A lysine near the end of a target helix stood out at this site: in the starting antibody Fv, it paired with a glutamate, lay against a tyrosine and shared a backbone hydrogen bond with the light chain. The target was the putative Se/S carrier protein-like domain-containing protein from Bacteroidota. All structures and changes in binding described here were computed, and none was measured.

Target sequence: MKYFILIFESTHHSLKSEKLLTGLGIKFDIIPTPKEISSDCGMAIRINPALFDEQLVSSILNKNNITFHLHEKVYK

Starting design: VH: QVQLVQSGAEVKKPGASVKVSCKASGYTFTVREINWVRQAPGQGLEWMGEIILQLNEAYYDEKFQGRVTMTRDTSISTAYMELSRLRSDDTAVYYCARLNNGPGIHKGYWGQGTTVTVSS VL: DIQMTQSPSFLSASVGDRVTITCRASQSVFKYLAWYQQKPEKAPKRLIYKADNLESGVPSRFSGSGSGTEFTLTISSLQPEDFATYYCQQLFGKYFTFGQGTKLEIK

Modelled complex:
Amino acid sequence: MKYFILIFESTHHSLKSEKLLTGLGIKFDIIPTPKEISSDCGMAIRINPALFDEQLVSSILNKNNITFHLHEKVYK
Amino acid sequence: QVQLVQSGAEVKKPGASVKVSCKASGYTFTVREINWVRQAPGQGLEWMGEIILQLNEAYYDEKFQGRVTMTRDTSISTAYMELSRLRSDDTAVYYCARLNNGPGIHKGYWGQGTTVTVSS
Amino acid sequence: DIQMTQSPSFLSASVGDRVTITCRASQSVFKYLAWYQQKPEKAPKRLIYKADNLESGVPSRFSGSGSGTEFTLTISSLQPEDFATYYCQQLFGKYFTFGQGTKLEIK
């Protein structure tokens, strides 16, 4: 199963993103940043693209000046 | 069965405003944003902005900031784009569109276009 | 803001030719890029979504490839109905900018 992982440069940005996505009614998971991903933030947001348009999420974060990196992860 | 139906052609004088409507049907109106794109005669496609209907928040390209207003009326599933202080180089076909980049509920749809002519 | 640059701006080709149009982004847009075909007096028609996914009802001679900053639309064997203007558009940034277009003309 393919997921998109949002990786943030700070906990502040990840918390702002959580609040924004919650307010929009967008479903996501909060996960520990995967160990294979280099980040100063230990908190990441995971989105299932089968349930949600990840492009919309990326665009909204960009519109709100939130710095993030998009990572694709495949789960069994 | 998704449709975006726009208001009819308009002829305006410089300095006036135009308000183009875009009525959506065949889906739940607020689940997808509405984008506005224009095309001057013989020119390329130009993205003007979008409204995120669920938030009632609009985001505009810098070149239109201060002259464009994008709104919606959810009770009639209609989005609006108003462009003020019209100039002759605002003569174009104006499209509303869902520009989602995927299949199914993420599929993009375009309105038929509204010709706005600004002539002195 | 993310700038999209298409090349070439004009392309002259014959029926049966293989044609390639490229689009370059000023920064990564991942795979959030669409390709459109537009004929005179008509709204654009989407050919490709998410860089390399063929839209339903679009002939298989059209294909897309790329990710990040470099993207390609290919028509494997040009048909008479394929003479049109082609646009790329990125759907990642704050603004959903289009390339300037590629007009494909008959040779």

Residues are numbered sequentially along each chain, not by an antibody scheme. That lysine, target Lys63, belonged to a mostly helical stretch whose other end carried the acidic Asp53 and Glu54, with Gln55, Ser59 and Ile60 in between. A second target helix contributed Leu24.

## Step 1: heavy-chain Leu53 and light-chain Phe92

The first step put phenylalanine in place of heavy-chain Leu53 in CDR-H2 and tryptophan in place of light-chain Phe92 in CDR-L3. Leu53 had no lasting contact with the target, while Phe92 rested against target Ser58 and made a backbone hydrogen bond to Asn62.

Predicted affinity was much higher, and both edits were carried forward. Trp92 kept the old contacts and also packed against target Asn62 and Phe68, whereas Phe53 found no steady partner. The broader indole ring probably covered more of this patch, although the paired edits could not be credited separately.

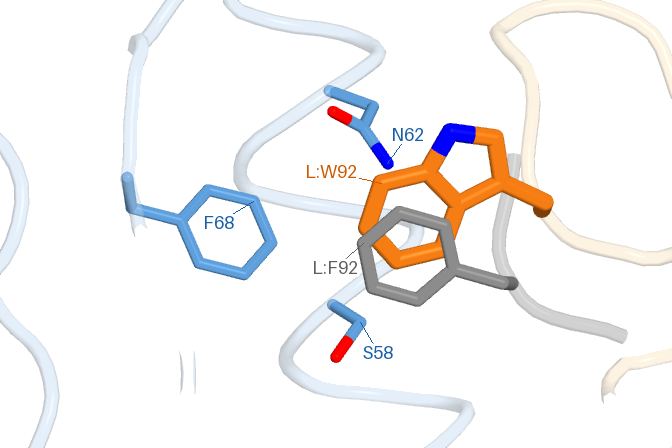
Tryptophan (orange) in place of light-chain Phe92 (gray), with target Ser58, Asn62 and Phe68 in blue. In every panel, a dashed line is a polar contact in that particular model; the text goes by what most predictions agree on, which may be fewer bonds.

## Step 2: heavy-chain Val31

Isoleucine went in place of heavy-chain Val31, a CDR-H1 residue with no consistent hold on the target.

Predicted affinity was essentially unchanged, so valine stayed. Ile31 made no steady contact either, although heavy-chain His106 settled against target Asp53. An extra carbon presumably offered little where there was no target surface to cover.

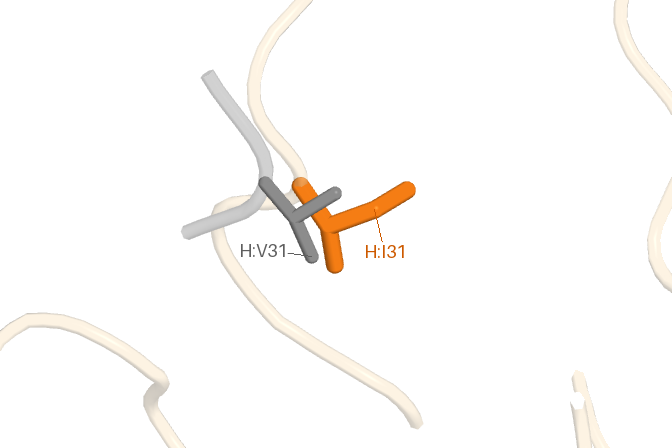
Isoleucine in place of heavy-chain Val31, with no target residue near enough to draw.

## Step 3: heavy-chain Leu55

In CDR-H2, tryptophan was tried in place of heavy-chain Leu55, which nestled against target Gly23, Leu24 and Ile60.

The variant had lower predicted affinity than the best design so far and was set aside. Trp55 still touched Leu24 and Ile60 but left Gly23, and heavy-chain Tyr59 lost a hydrogen bond to target Asn64. A large, rigid ring seemed to fit this spot between helices less well than a branched aliphatic side chain.

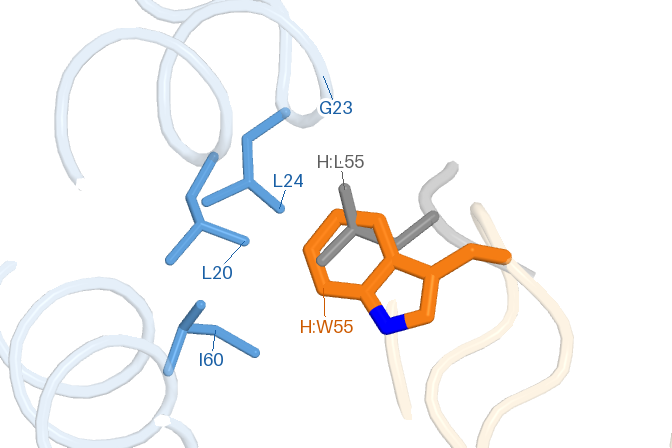
Tryptophan in place of heavy-chain Leu55, beside target Leu20, Gly23, Leu24 and Ile60.

## Step 4: heavy-chain Leu99

Next came methionine in place of heavy-chain Leu99, a CDR-H3 residue that only grazed target Gln55.

Predicted affinity was higher, making this the best design so far. Met99 formed a backbone hydrogen bond to Gln55 while light-chain Leu91 lost its own, and the heavy-chain framework residue Trp47 came against target Lys63. The flexible, unbranched methionine may have let the surrounding interface settle more comfortably.

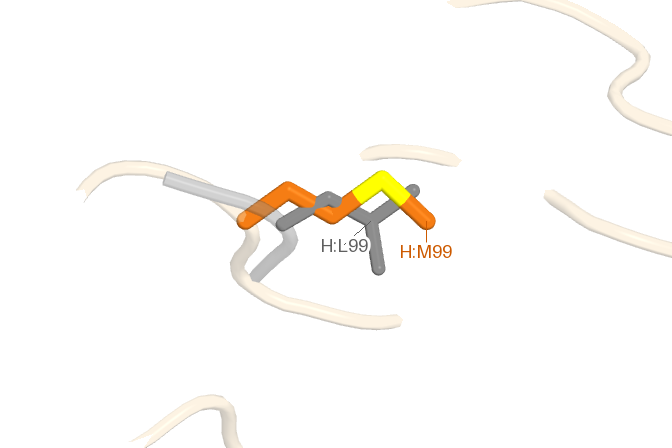
Methionine in place of heavy-chain Leu99, with no target residue within drawing range.

## Step 5: light-chain Trp92

This edit put serine in place of light-chain Trp92, which covered target Ser58, Asn62 and Phe68 and made a backbone hydrogen bond to Asn62.

Predicted affinity was far lower, and tryptophan was retained. Ser92 preserved the hydrogen bond but none of the packing, and the backbone bond to target Gln55 passed from heavy-chain Met99 back to light-chain Leu91. As a single edit, it suggested that much of this position's value lay in the surface buried by the ring.

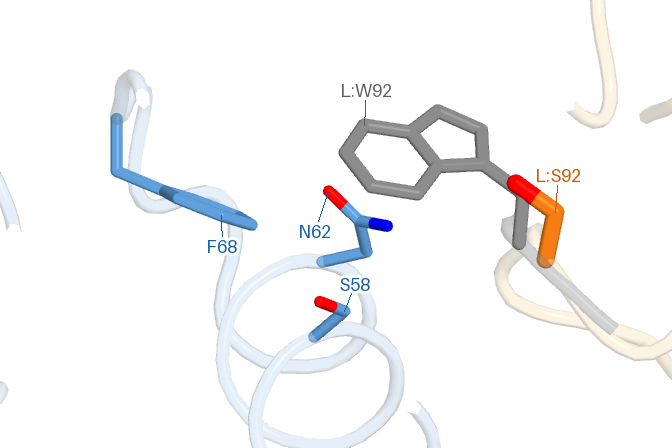
Serine in place of light-chain Trp92, facing target Ser58, Asn62 and Phe68.

## Step 6: heavy-chain Glu33

Aspartate was introduced in place of heavy-chain Glu33 in CDR-H1, where the glutamate lightly brushed target Leu56.

The result was lower predicted affinity, and Glu33 stayed. Asp33 had no stable target contact; heavy-chain Trp47 also left target Lys63, and heavy-chain Met99 lost its bond to target Gln55. Since the charge was the same, glutamate's longer reach probably mattered, perhaps by supporting neighbouring residues.

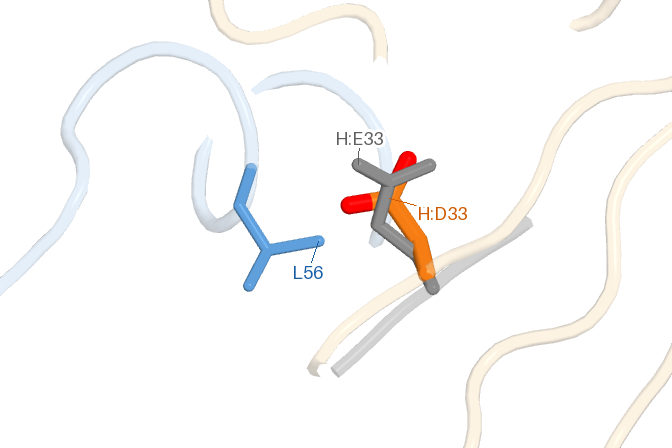
Aspartate in place of heavy-chain Glu33, near target Leu56.

## Step 7: light-chain Leu91

In CDR-L3, serine went in place of light-chain Leu91, which lay against target Gln55.

Predicted affinity came out lower, so the edit was dropped. Ser91 still touched Gln55 and added a backbone hydrogen bond to it, but heavy-chain Trp47 and Glu50 no longer packed against target Lys63. Leucine's nonpolar bulk may have helped seat both chains on the helix in a way that a hydrogen bond could not replace.

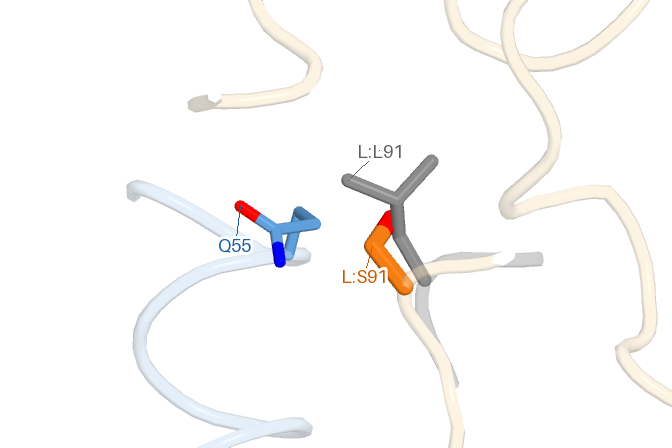
Serine in place of light-chain Leu91, next to target Gln55.

## Step 8: heavy-chain Tyr59 and light-chain Leu91

This step combined methionine in place of heavy-chain Tyr59 with tyrosine in place of light-chain Leu91. Tyr59, in CDR-H2, lay along target Lys63 and hydrogen-bonded to Asn64, while Leu91 contacted target Gln55.

Predicted affinity was much lower, and neither edit was kept. The variant could not be placed reliably on the target, so no new contacts could be read. Losing a ring and hydroxyl at one site or crowding the other might have been responsible.

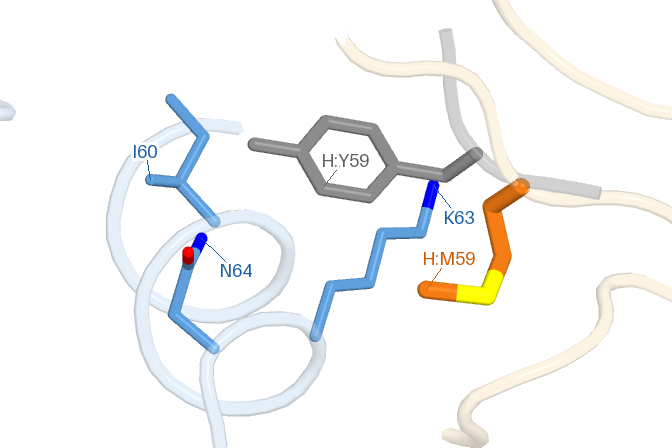
Methionine in place of heavy-chain Tyr59, with target Ile60, Lys63 and Asn64.

## Step 9: heavy-chain Glu33

Arginine was tried in place of heavy-chain Glu33, whose only contact was its glancing one with target Leu56.

This gave far lower predicted affinity, and glutamate remained. Arg33 packed against Leu56 and hydrogen-bonded to target Gln55 and Ser59. Meanwhile heavy-chain Trp47 lost target Lys63, and the backbone bond to Gln55 shifted from heavy-chain Met99 to light-chain Leu91. The added contacts did not explain the drop. Reversed charge may have contributed, but together with aspartate the result pointed to a need for glutamate's particular size as well.

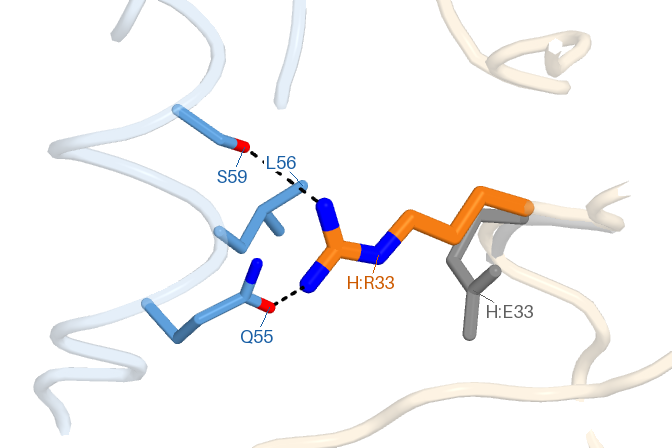
Arginine in place of heavy-chain Glu33, among target Gln55, Leu56 and Ser59.

## Step 10: heavy-chain Glu50 and Gln54

Two CDR-H2 edits came together: arginine in place of heavy-chain Glu50 and tyrosine in place of heavy-chain Gln54. Glu50 packed against target Lys63 and formed a salt bridge with it, and Gln54 touched target Leu24.

The pair left predicted affinity far lower and was discarded. No dependable bound arrangement emerged. Turning a salt bridge into a meeting of positive charges was a plausible cause, though the tyrosine's share remained unknown.

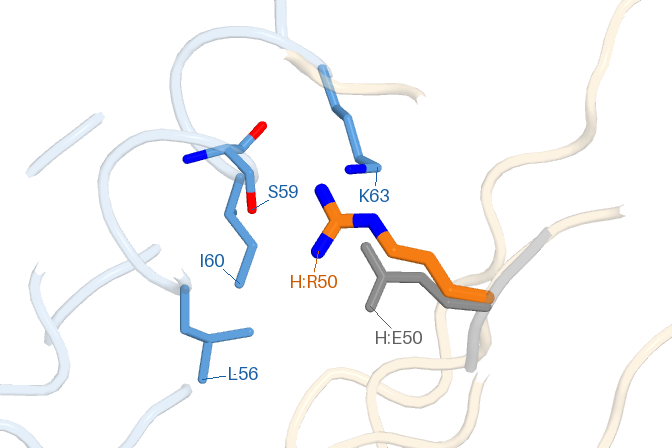
Arginine in place of heavy-chain Glu50, overlaid on the earlier design's pose, with target Leu56, Ser59, Ile60 and Lys63.

## Step 11: light-chain Leu91

Glycine went in place of light-chain Leu91, the leucine resting on target Gln55.

Predicted affinity was lower than for the best design so far, which kept its leucine. Gly91 only skimmed target Gln55 and Ser59, and heavy-chain Trp47 parted from target Lys63. As with serine, removing bulk seemed to loosen packing farther along the helix, and glycine may also have made the loop more mobile.

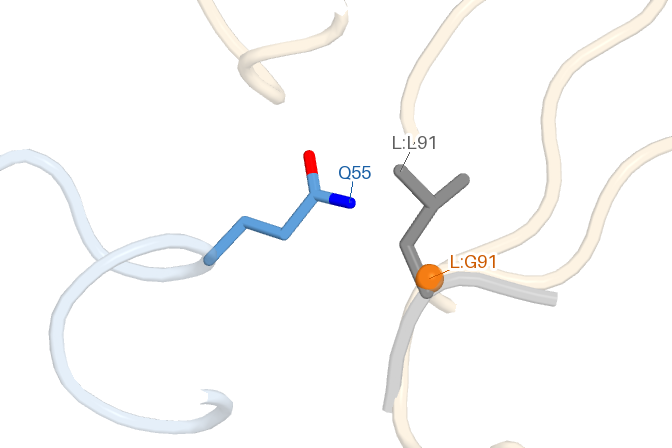
Glycine in place of light-chain Leu91, beside target Gln55.

## Step 12: heavy-chain His106

In CDR-H3, threonine was put in place of heavy-chain His106. The histidine had touched target Asp53 in the starting design but had no steady contact in the best design so far.

Higher predicted affinity followed, and the edit was carried forward. Thr106 itself held no target residue, but target Asp53 gained a backbone hydrogen bond with heavy-chain Asn101 and a salt bridge with light-chain Lys50. Heavy-chain Leu55 left target Ile60, and heavy-chain Met99 lost its bond to target Gln55. The benefit was probably indirect, with the smaller residue letting nearby loops close around the aspartate.

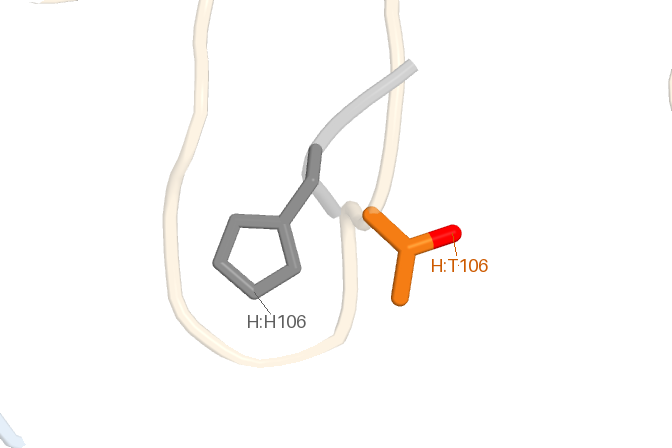
Threonine in place of heavy-chain His106, with no target residue close enough to show.

## Step 13: heavy-chain Tyr59 and light-chain Phe96

Isoleucine in place of heavy-chain Tyr59 was paired with tyrosine in place of light-chain Phe96. Tyr59 engaged target Lys63 and Asn64, and Phe96, in CDR-L3, sat against target Ser59.

Predicted affinity was much lower, so both original residues stayed. The modelled complex was too uncertain to assign contacts. Isoleucine lacked tyrosine's flat face and hydroxyl, and a new hydroxyl at light-chain position 96 may have been hard to bury, but neither effect was isolated.

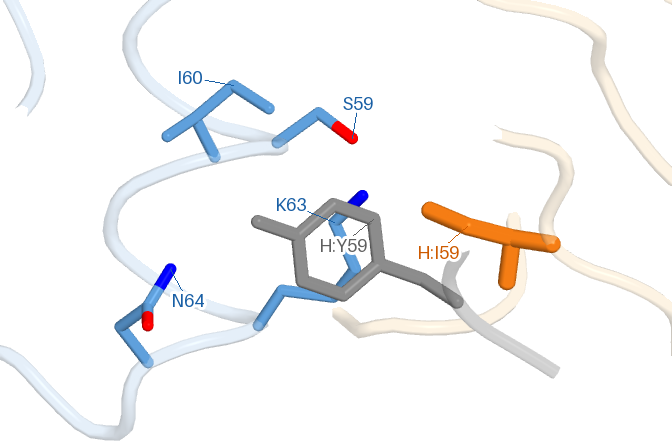
Isoleucine in place of heavy-chain Tyr59, near target Ser59, Ile60, Lys63 and Asn64.

## Step 14: heavy-chain Asn101

Threonine was tried in place of heavy-chain Asn101, the CDR-H3 residue with a backbone hydrogen bond to target Asp53.

Predicted affinity held about level, and asparagine was kept. Thr101 retained the backbone bond and added a hydrogen bond to Asp53, while light-chain Trp92 lost its packing against target Asn62. These changes may have cancelled, or the new bond may have merely replaced one with water.

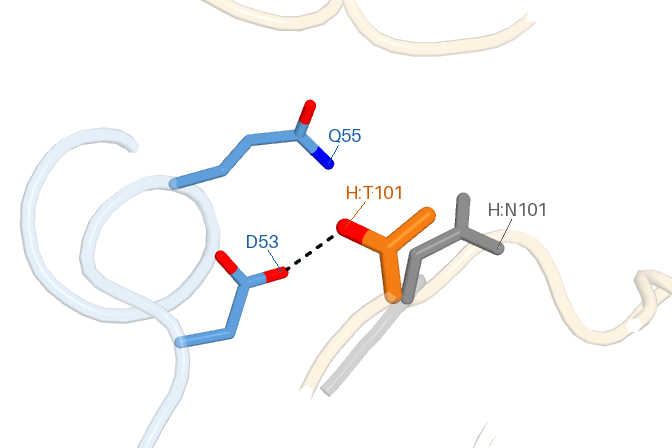
Threonine in place of heavy-chain Asn101, with target Asp53 and Gln55.

## Step 15: heavy-chain Tyr59

Alanine went in place of heavy-chain Tyr59, which flanked target Lys63 and hydrogen-bonded to Asn64.

Predicted affinity was far lower, and the edit was not adopted. Ala59 still touched Lys63, but the bond to Asn64 was gone. Heavy-chain Trp47 and light-chain Lys94 stopped packing against Lys63, and heavy-chain Leu55 left target Gly23. Tyrosine therefore appeared to organize this end of the interface, consistent with both paired variants that lacked it.

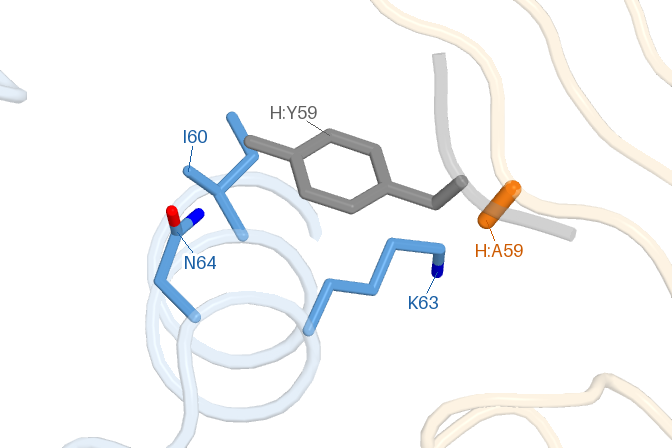
Alanine in place of heavy-chain Tyr59, facing target Ile60, Lys63 and Asn64.

## The resulting design and the target's preferences

The best design overall came from step 12, with much higher predicted affinity than the start and an interface modelled with moderate confidence. It carried heavy-chain Phe53, Met99 and Thr106, and light-chain Trp92.

Final design: VH: QVQLVQSGAEVKKPGASVKVSCKASGYTFTVREINWVRQAPGQGLEWMGEIIFQLNEAYYDEKFQGRVTMTRDTSISTAYMELSRLRSDDTAVYYCARMNNGPGITKGYWGQGTTVTVSS VL: DIQMTQSPSFLSASVGDRVTITCRASQSVFKYLAWYQQKPEKAPKRLIYKADNLESGVPSRFSGSGSGTEFTLTISSLQPEDFATYYCQQLWGKYFTFGQGTKLEIK

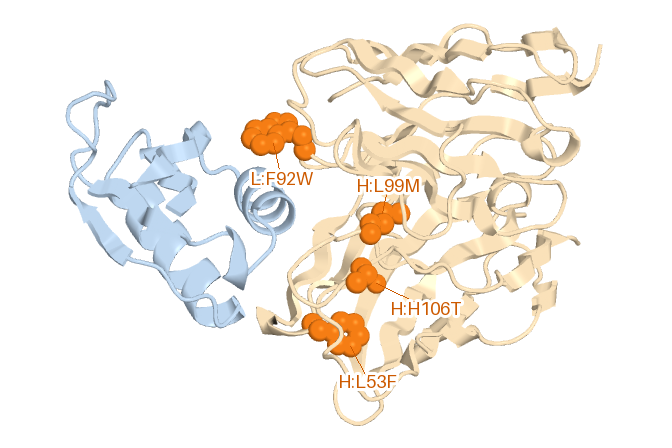
The whole final complex, with the target pale blue, the binder pale orange and side chains that differ from the start as orange spheres.

The predictions favored enclosing target Lys63 with an acid and aromatic rings: heavy-chain Glu50, Trp47 and Tyr59, the last also bonding to target Asn64. They favored a broad aromatic at light-chain 92, over target Ser58, Asn62 and Phe68. Medium aliphatic side chains suited light-chain 91, against target Gln55, and heavy-chain 55, against target Gly23 and Leu24. At the acidic end, target Asp53 and Glu54 were met by the positive light-chain Lys50 and by hydrogen bonds from heavy-chain Asn101 and light-chain Tyr32.

Residues with little direct contact also counted, with glutamate preferred at heavy-chain 33, methionine at 99 and threonine at 106. The predictions argued against shrinking heavy-chain 59 or light-chain 91 and 92, against tryptophan at heavy-chain 55, and against aspartate or arginine at heavy-chain 33. Arginine at heavy-chain 50 and tyrosine at heavy-chain 54 or light-chain 91 or 96 also looked unfavorable, though each was tried only in a pair.